The target is the sulfurtransferase complex subunit TusD from Candidatus Schneideria nysicola.

Target sequence: MKILTYCIMVTGGVYGSQRSIHALQFSKALLKRQHLIKSIFFYQEGVYNAYQITSLDHNHIDLFNNWKALSKKYHIKLNVCISAAIRRGIIDKKKKDCYGNFIFSSLNTLIKDVLICDRFIQF

Starting nanobody, numbered sequentially along the chain: QVQLQESGGGLVQAGGSLRLSCVASGRPFDPDHTVWFRQAPGKERKFVAAILTNVPLYAESVKGRFTISRDNAKNTVHLQMNSLKPEDTAVYYCHSPDQARGASYWGKGTQVTVSS

In silico complex, binder last:
């Protein structure tokens, strides 16, 4: 089977949308089939995936920690759109929440990754 | 081989408008993954606008002034450029960054010149 390289954009938020959960599930399935994910780009409401939500107290999937674990295991870049974060009033006062595996990036980074990957998928 | 053809460039006064088109011929064109770049003399190519799947994306310098759209029936992607400024002067290229393994397709470009 031919190994494909993916660039994934996530636009759905943590609450009120299943798109982020579907993106995580799709990513895990791709990696299980030994395809490669060059980067995941969080845009629009998707930027909230890069923040740890301390009030999770029910059966919700911890997207923040799942993305970090996936990134660490498979060396996947986790890019957070800086302009989308600014527009949503997100100020990085907690470096551990957006530090390490998550990196503030621009749309130029997304376009560069899209140009060199075999597939682009949006959630 | 896919060939991309840009059209719609020209000379326009500052504050004016132009509409660029990118038409593909040859193998099927995937308009979901079309990017516009521009290159001013002596400068590197810079991202202008893209339509990726269902999300239009814009460089900050053109946001609110330029609109990317597609016409799937005509296998064409358009870039509507309003409120043009002299700094928009460049050769504009369309690009399909897709699917034939590591292949990317560029047009020959169309010159846009905005006079003050």

All structures and outcomes here are model predictions, and none has been tested by experiment.

The first candidate makes two swaps in CDR2 of the starting nanobody, L52Q and Y58V. L52 packs against target L110, V114 and F120, while Y58 grazes target L107. The candidate ranks far lower and has no reliable pose. A polar amide probably suits that hydrophobic patch poorly, though Y58V may share the blame.

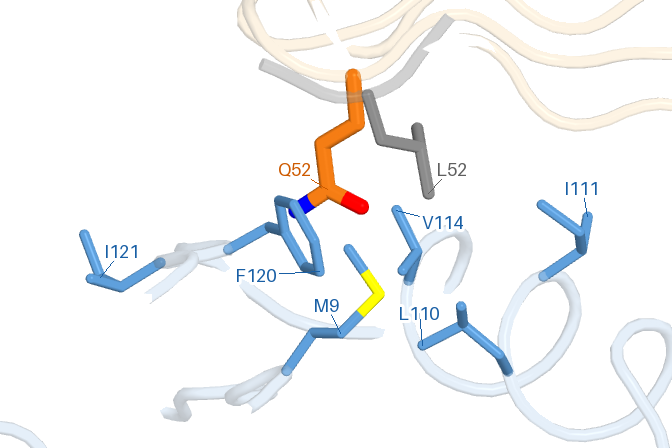
L52Q laid onto the starting pose near target L110, V114 and F120, with the old side chain gray, the new one orange and the target's residues blue. The close-ups each come from a single predicted structure, whose polar contacts are dashed; the description keeps to bonds found in a majority of the models.

Next come N54D and L57F, both in CDR2. N54 brushes target Q122, and L57 rests on target Y43 and L107. The pair is predicted to be very damaging, and the model cannot place the binder with confidence. A new charge and a bulkier side chain arrive together, so this result cannot say which matters.

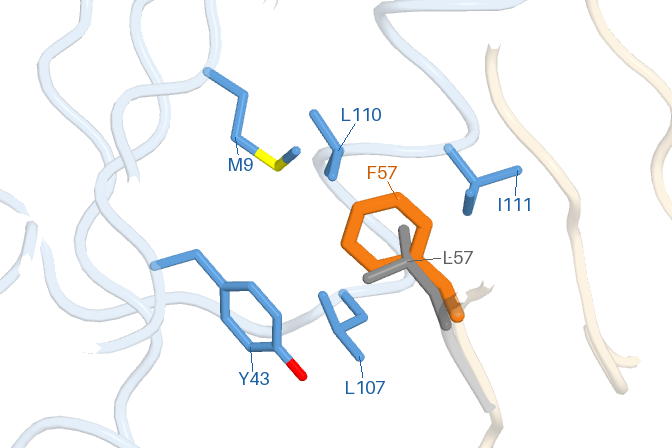
L57F with target M9, Y43, L107, L110 and I111.

Another candidate combines T53L in CDR2 with Q99N in CDR3. T53 lies lightly against target F120 and Q122, and Q99 skims target D118 and R119. It is expected to be a much weaker binder, with no dependable pose. Both old residues sit by a target strand, where losing a hydroxyl or shortening an amide's reach could cost polar interactions, but such faint contacts explain little.

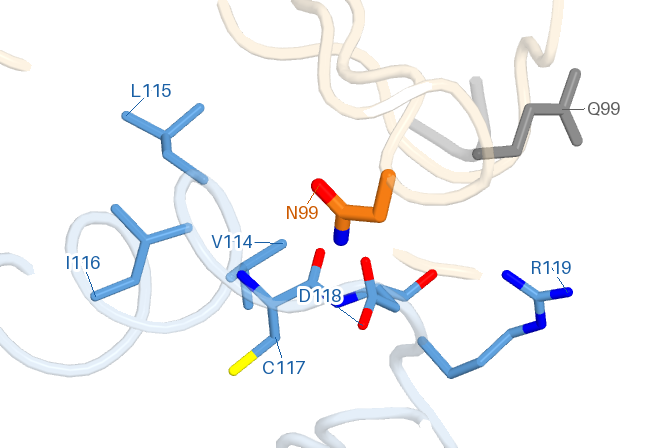
Q99N laid onto the starting pose beside target C117, D118 and R119.

L57F is then tried alone, replacing the leucine that touches target Y43 and L107. It ranks far below the starting design, again without a trustworthy pose. The rigid ring may not fit with the rest of CDR2 as it stands. This swap is enough to account for the earlier result with N54D, whose own effect remains unknown.

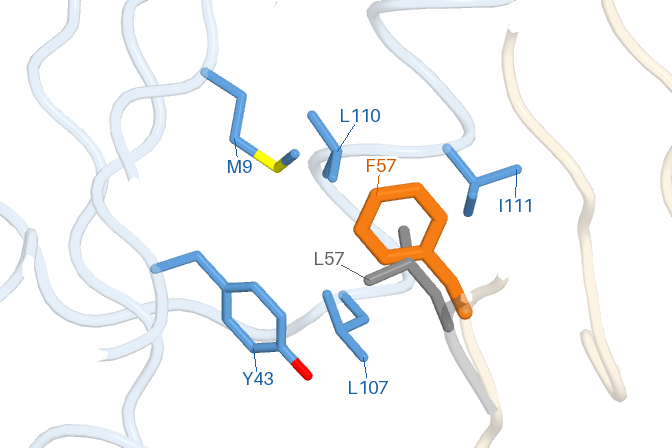
L57F as a single swap, with target M9, Y43 and L107.

L52I and L57V change the leucine on target L110, V114 and F120 and the one on target Y43 and L107. The candidate is predicted to bind far more weakly, and no convincing pose emerges. Both replacements are hydrophobic, but they branch closer to the backbone and valine is shorter, so shape and reach probably count here too.

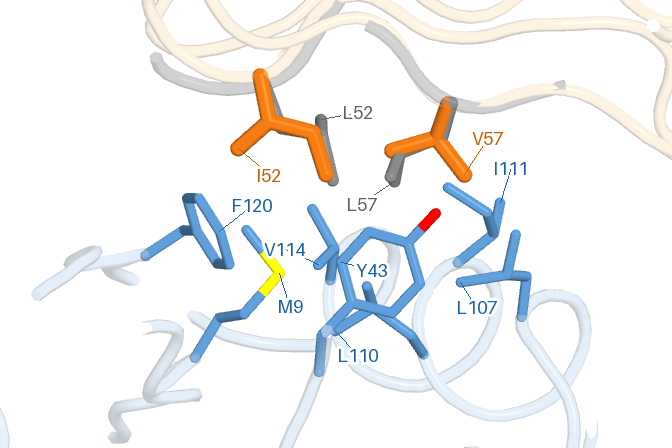
L52I and L57V laid onto the starting pose, with target Y43, L107, L110, V114 and F120.

The single swap T53N puts an amide in place of the threonine that just reaches target F120 and Q122. It ranks lower, and the starting design remains the current lead. N53 sits more closely against both residues but gains no hydrogen bond. Crowding a polar group against the target without a partner may cost more than the packing returns.

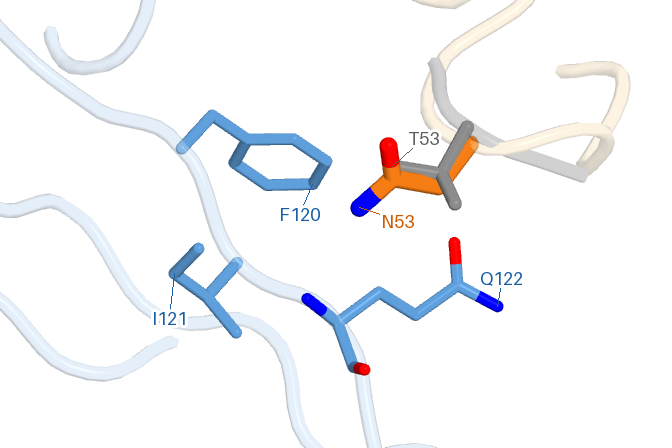
T53N beside target F120, I121 and Q122.

T53N and L57F are now combined, changing both the light contact with target F120 and Q122 and the packing on target Y43 and L107. The pair is predicted to bind more tightly and becomes the current lead. N53 hydrogen-bonds to the backbone of target F120, and F57 lies against target M9. Binder V35 gains contact with target L115 and binder Q99 bonds to the backbone of target C117, while binder L52 leaves target L110 and binder V55 leaves target M9. Each swap alone ranks lower, so the gain belongs to the combination. A plausible reading is that CDR2 settles differently, making room for the ring while giving the amide a partner.

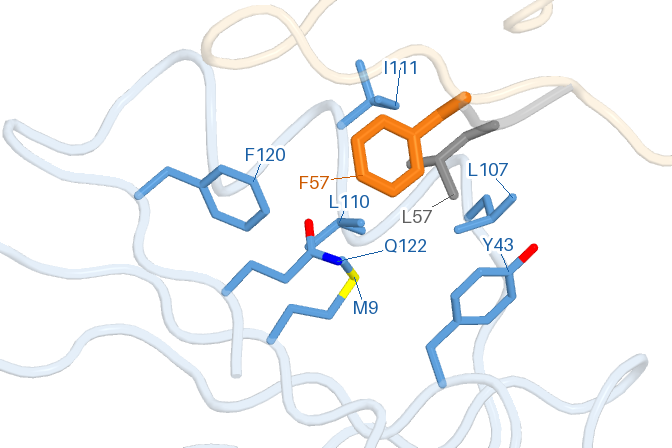
L57F in the candidate that also carries T53N, with target M9, Y43, L107, F120 and Q122.

On this new lead, G102L replaces a CDR3 glycine that has no lasting contact with the target. The candidate ranks far lower. L102 does not engage the target either, so the contacts offer no explanation. The loop may need a backbone shape that glycine adopts more easily than leucine.

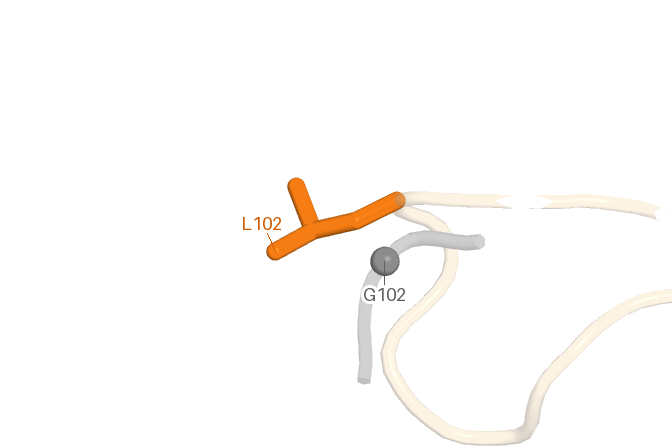
G102L, with no target residue close enough to be drawn.

V55A and F57W alter two CDR2 residues: V55 grazes target Q122, and F57 packs on target M9. The result is expected to be a far weaker binder, and its placement is uncertain. Tryptophan may be too large for the site, or alanine may give the loop too little support; the two effects cannot be separated.

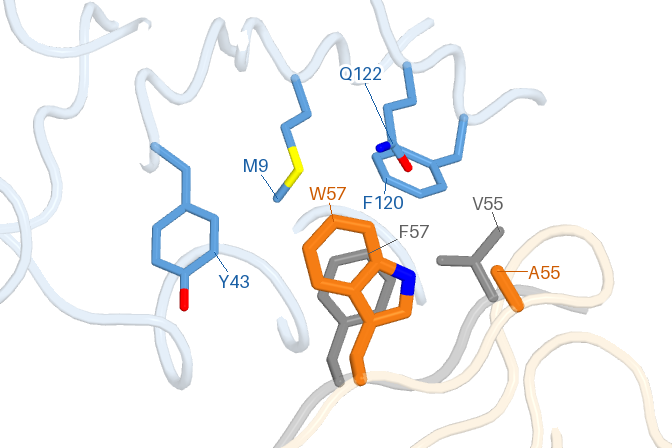
F57W and V55A with target M9, Y43, F120 and Q122.

The next candidate pairs Y58F in CDR2 with H95D in CDR3. Y58 has only a glancing contact with target L107, whereas H95 packs on target L115. These swaps are predicted to be severely damaging, leaving no reliable pose. Aspartate is the likelier cause, since it replaces a ring with a short, charged group beside a leucine, though it is not tested alone.

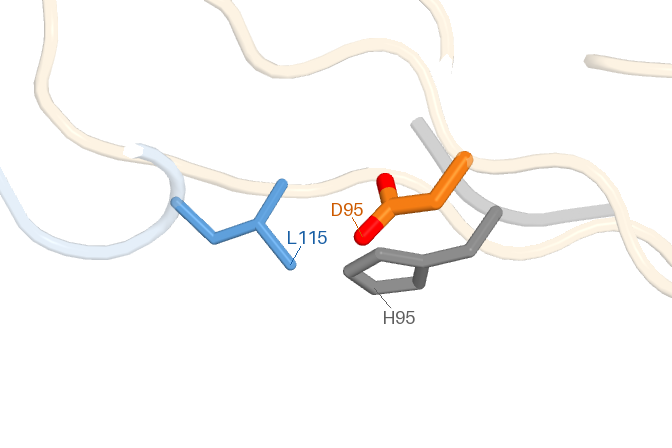
H95D next to target L115.

P97K replaces a CDR3 proline that rests against target L115. It is predicted to be advantageous and joins T53N and L57F in the current lead. K97 hydrogen-bonds to the backbone of target V114 and C117, where a helix gives way to a loop. Helix ends of this kind expose carbonyl oxygens, which a lysine can reach and a proline cannot bond to, and that probably explains the gain. Binder Q99 adds packing and a backbone hydrogen bond with target R119, and binder F37 meets target I111. The candidate comes out ahead despite losing the bond from binder N53 to target F120, along with the packing of binder V35 on target L115 and binder L52 on target I111.

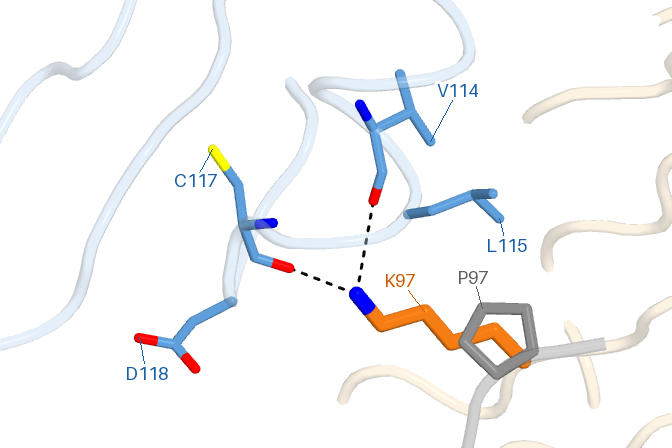
P97K, with the old binder laid onto the new pose, near target V114, L115, C117 and D118.

A50N enlarges a CDR2 alanine that lightly touches target I111. It ranks far below the current lead, and the model finds no credible pose. There is probably little room here, and an amide is a poor neighbor for isoleucine.

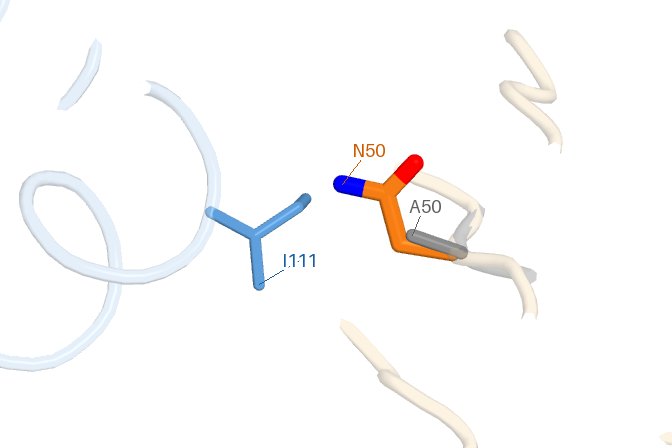
A50N laid onto the current lead's pose beside target I111.

L52I returns, this time with N53A. In the current lead, L52 packs on target V114 and F120, and N53 only brushes target F120. The candidate is predicted to bind more weakly. I52 keeps the leucine's partners and adds target I111, while A53 has no stable contact. Binder V35 and K97 gain packing on target L115, and binder F37 loses target I111. Since the packing at 52 survives, removing the amide at 53 is a plausible cause, but a cost from isoleucine cannot be excluded.

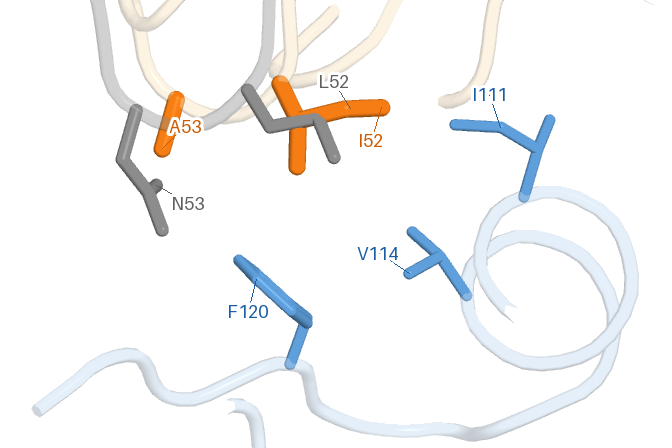
L52I and N53A with target I111, V114 and F120.

V55P puts proline into CDR2 at the valine that skims target Q122. The swap is predicted to be highly damaging. P55 makes no consistent contact, although binder L52 picks up target I111. Such a small lost contact hardly explains the drop; more likely, proline's constrained backbone distorts the loop.

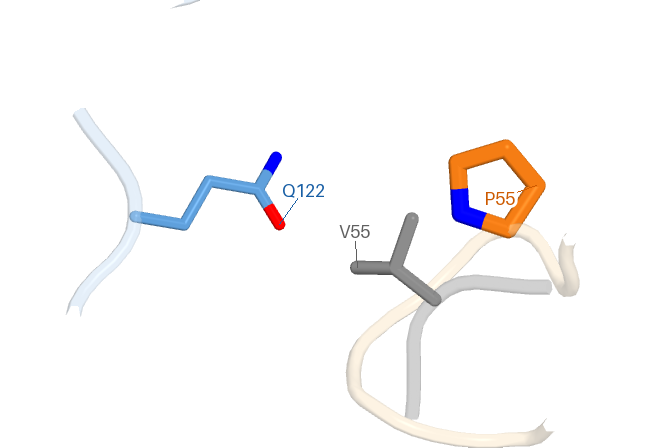
V55P near target Q122.

H33I in CDR1 is tried with F57Y in CDR2. H33 lies against target V114 and F120, and F57 now packs on target M9, Y43 and L107. This candidate is expected to be a stronger binder, and both swaps enter the current lead. I33 touches only target V114. Y57 gives up target L107, stays on target M9 and Y43, and adds a hydrogen bond to target Q122. Binder N53 regains its bond to the backbone of target F120 and binder L52 packs on target I111, while binder Q99 loses its packing on target R119. Tyrosine seems to suit a site that offers both packing and a polar partner, and isoleucine is a natural match for valine, but neither swap can be credited alone.

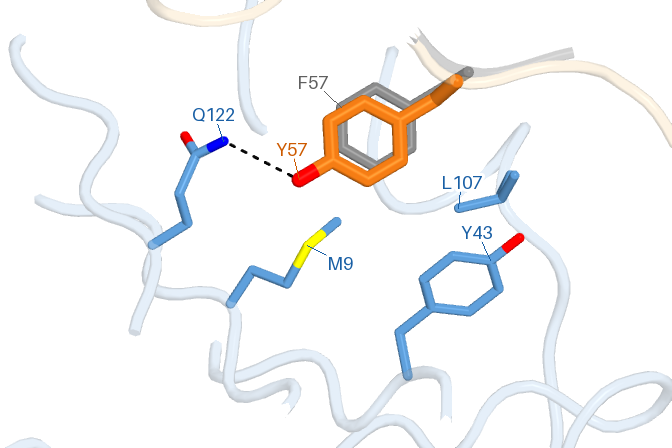
F57Y with target M9, Y43, L107 and Q122.

Y58F, now alone, removes the hydroxyl from the tyrosine that grazes target L107. It is predicted to be tolerated, ranking about level, and the current lead is kept. F58 makes the same faint contact, so the hydroxyl appears to matter little. That points further to H95D as the trouble in the earlier pair, although the lead has since changed.

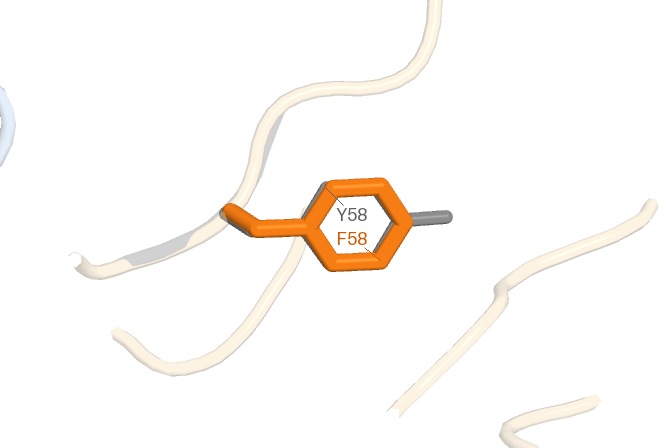
Y58F, with no target residue near enough to be drawn.

The best design carries H33I, T53N, L57Y and P97K. It ranks far higher than the start, and its interface is modelled with confidence.

Final sequence: QVQLQESGGGLVQAGGSLRLSCVASGRPFDPDITVWFRQAPGKERKFVAAILNNVPYYAESVKGRFTISRDNAKNTVHLQMNSLKPEDTAVYYCHSKDQARGASYWGKGTQVTVSS

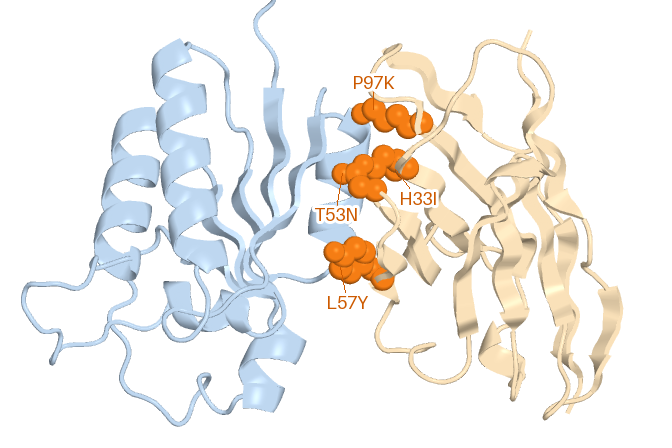
The whole final complex, with the target pale blue, the binder pale orange and the side chains that differ from the start as orange spheres.

The predictions favor a binder that covers the target's hydrophobic helical face, from L107 to L115, and hydrogen-bonds to the loop and strand that follow. On the binder, I33, V35, F37, F47, L52 and H95 supply the cover, mainly over target I111, V114 and L115, with L52 also on target F120. These positions appear to need uncharged side chains that pack well, and binder position 50 seems best kept small.

The polar contacts call for side chains that can reach the target's backbone. Binder K97 bonds to that of target V114, L115 and C117, binder Q99 engages target R119 and F120, and binder N53 bonds to the backbone of target F120 and also to target Q122. At binder position 57, the predictions favor tyrosine, lying on target M9 and Y43 and bonding to target Q122. Positions 53 and 57 are best judged together, since asparagine and a ring help as a pair where each alone ranks lower. At the edge, binder E60 hydrogen-bonds to target S83 and forms a salt bridge with target R87, while binder K63 leaves a like charge near that arginine; neither position has been varied.

The predictions argue against asparagine at binder position 50, proline at 55 and leucine at 102, even though the residues they replace touch the target little or not at all. Less certainly, because these come only in pairs of swaps, they also disfavor glutamine at 52, aspartate at 95, and valine or tryptophan at 57.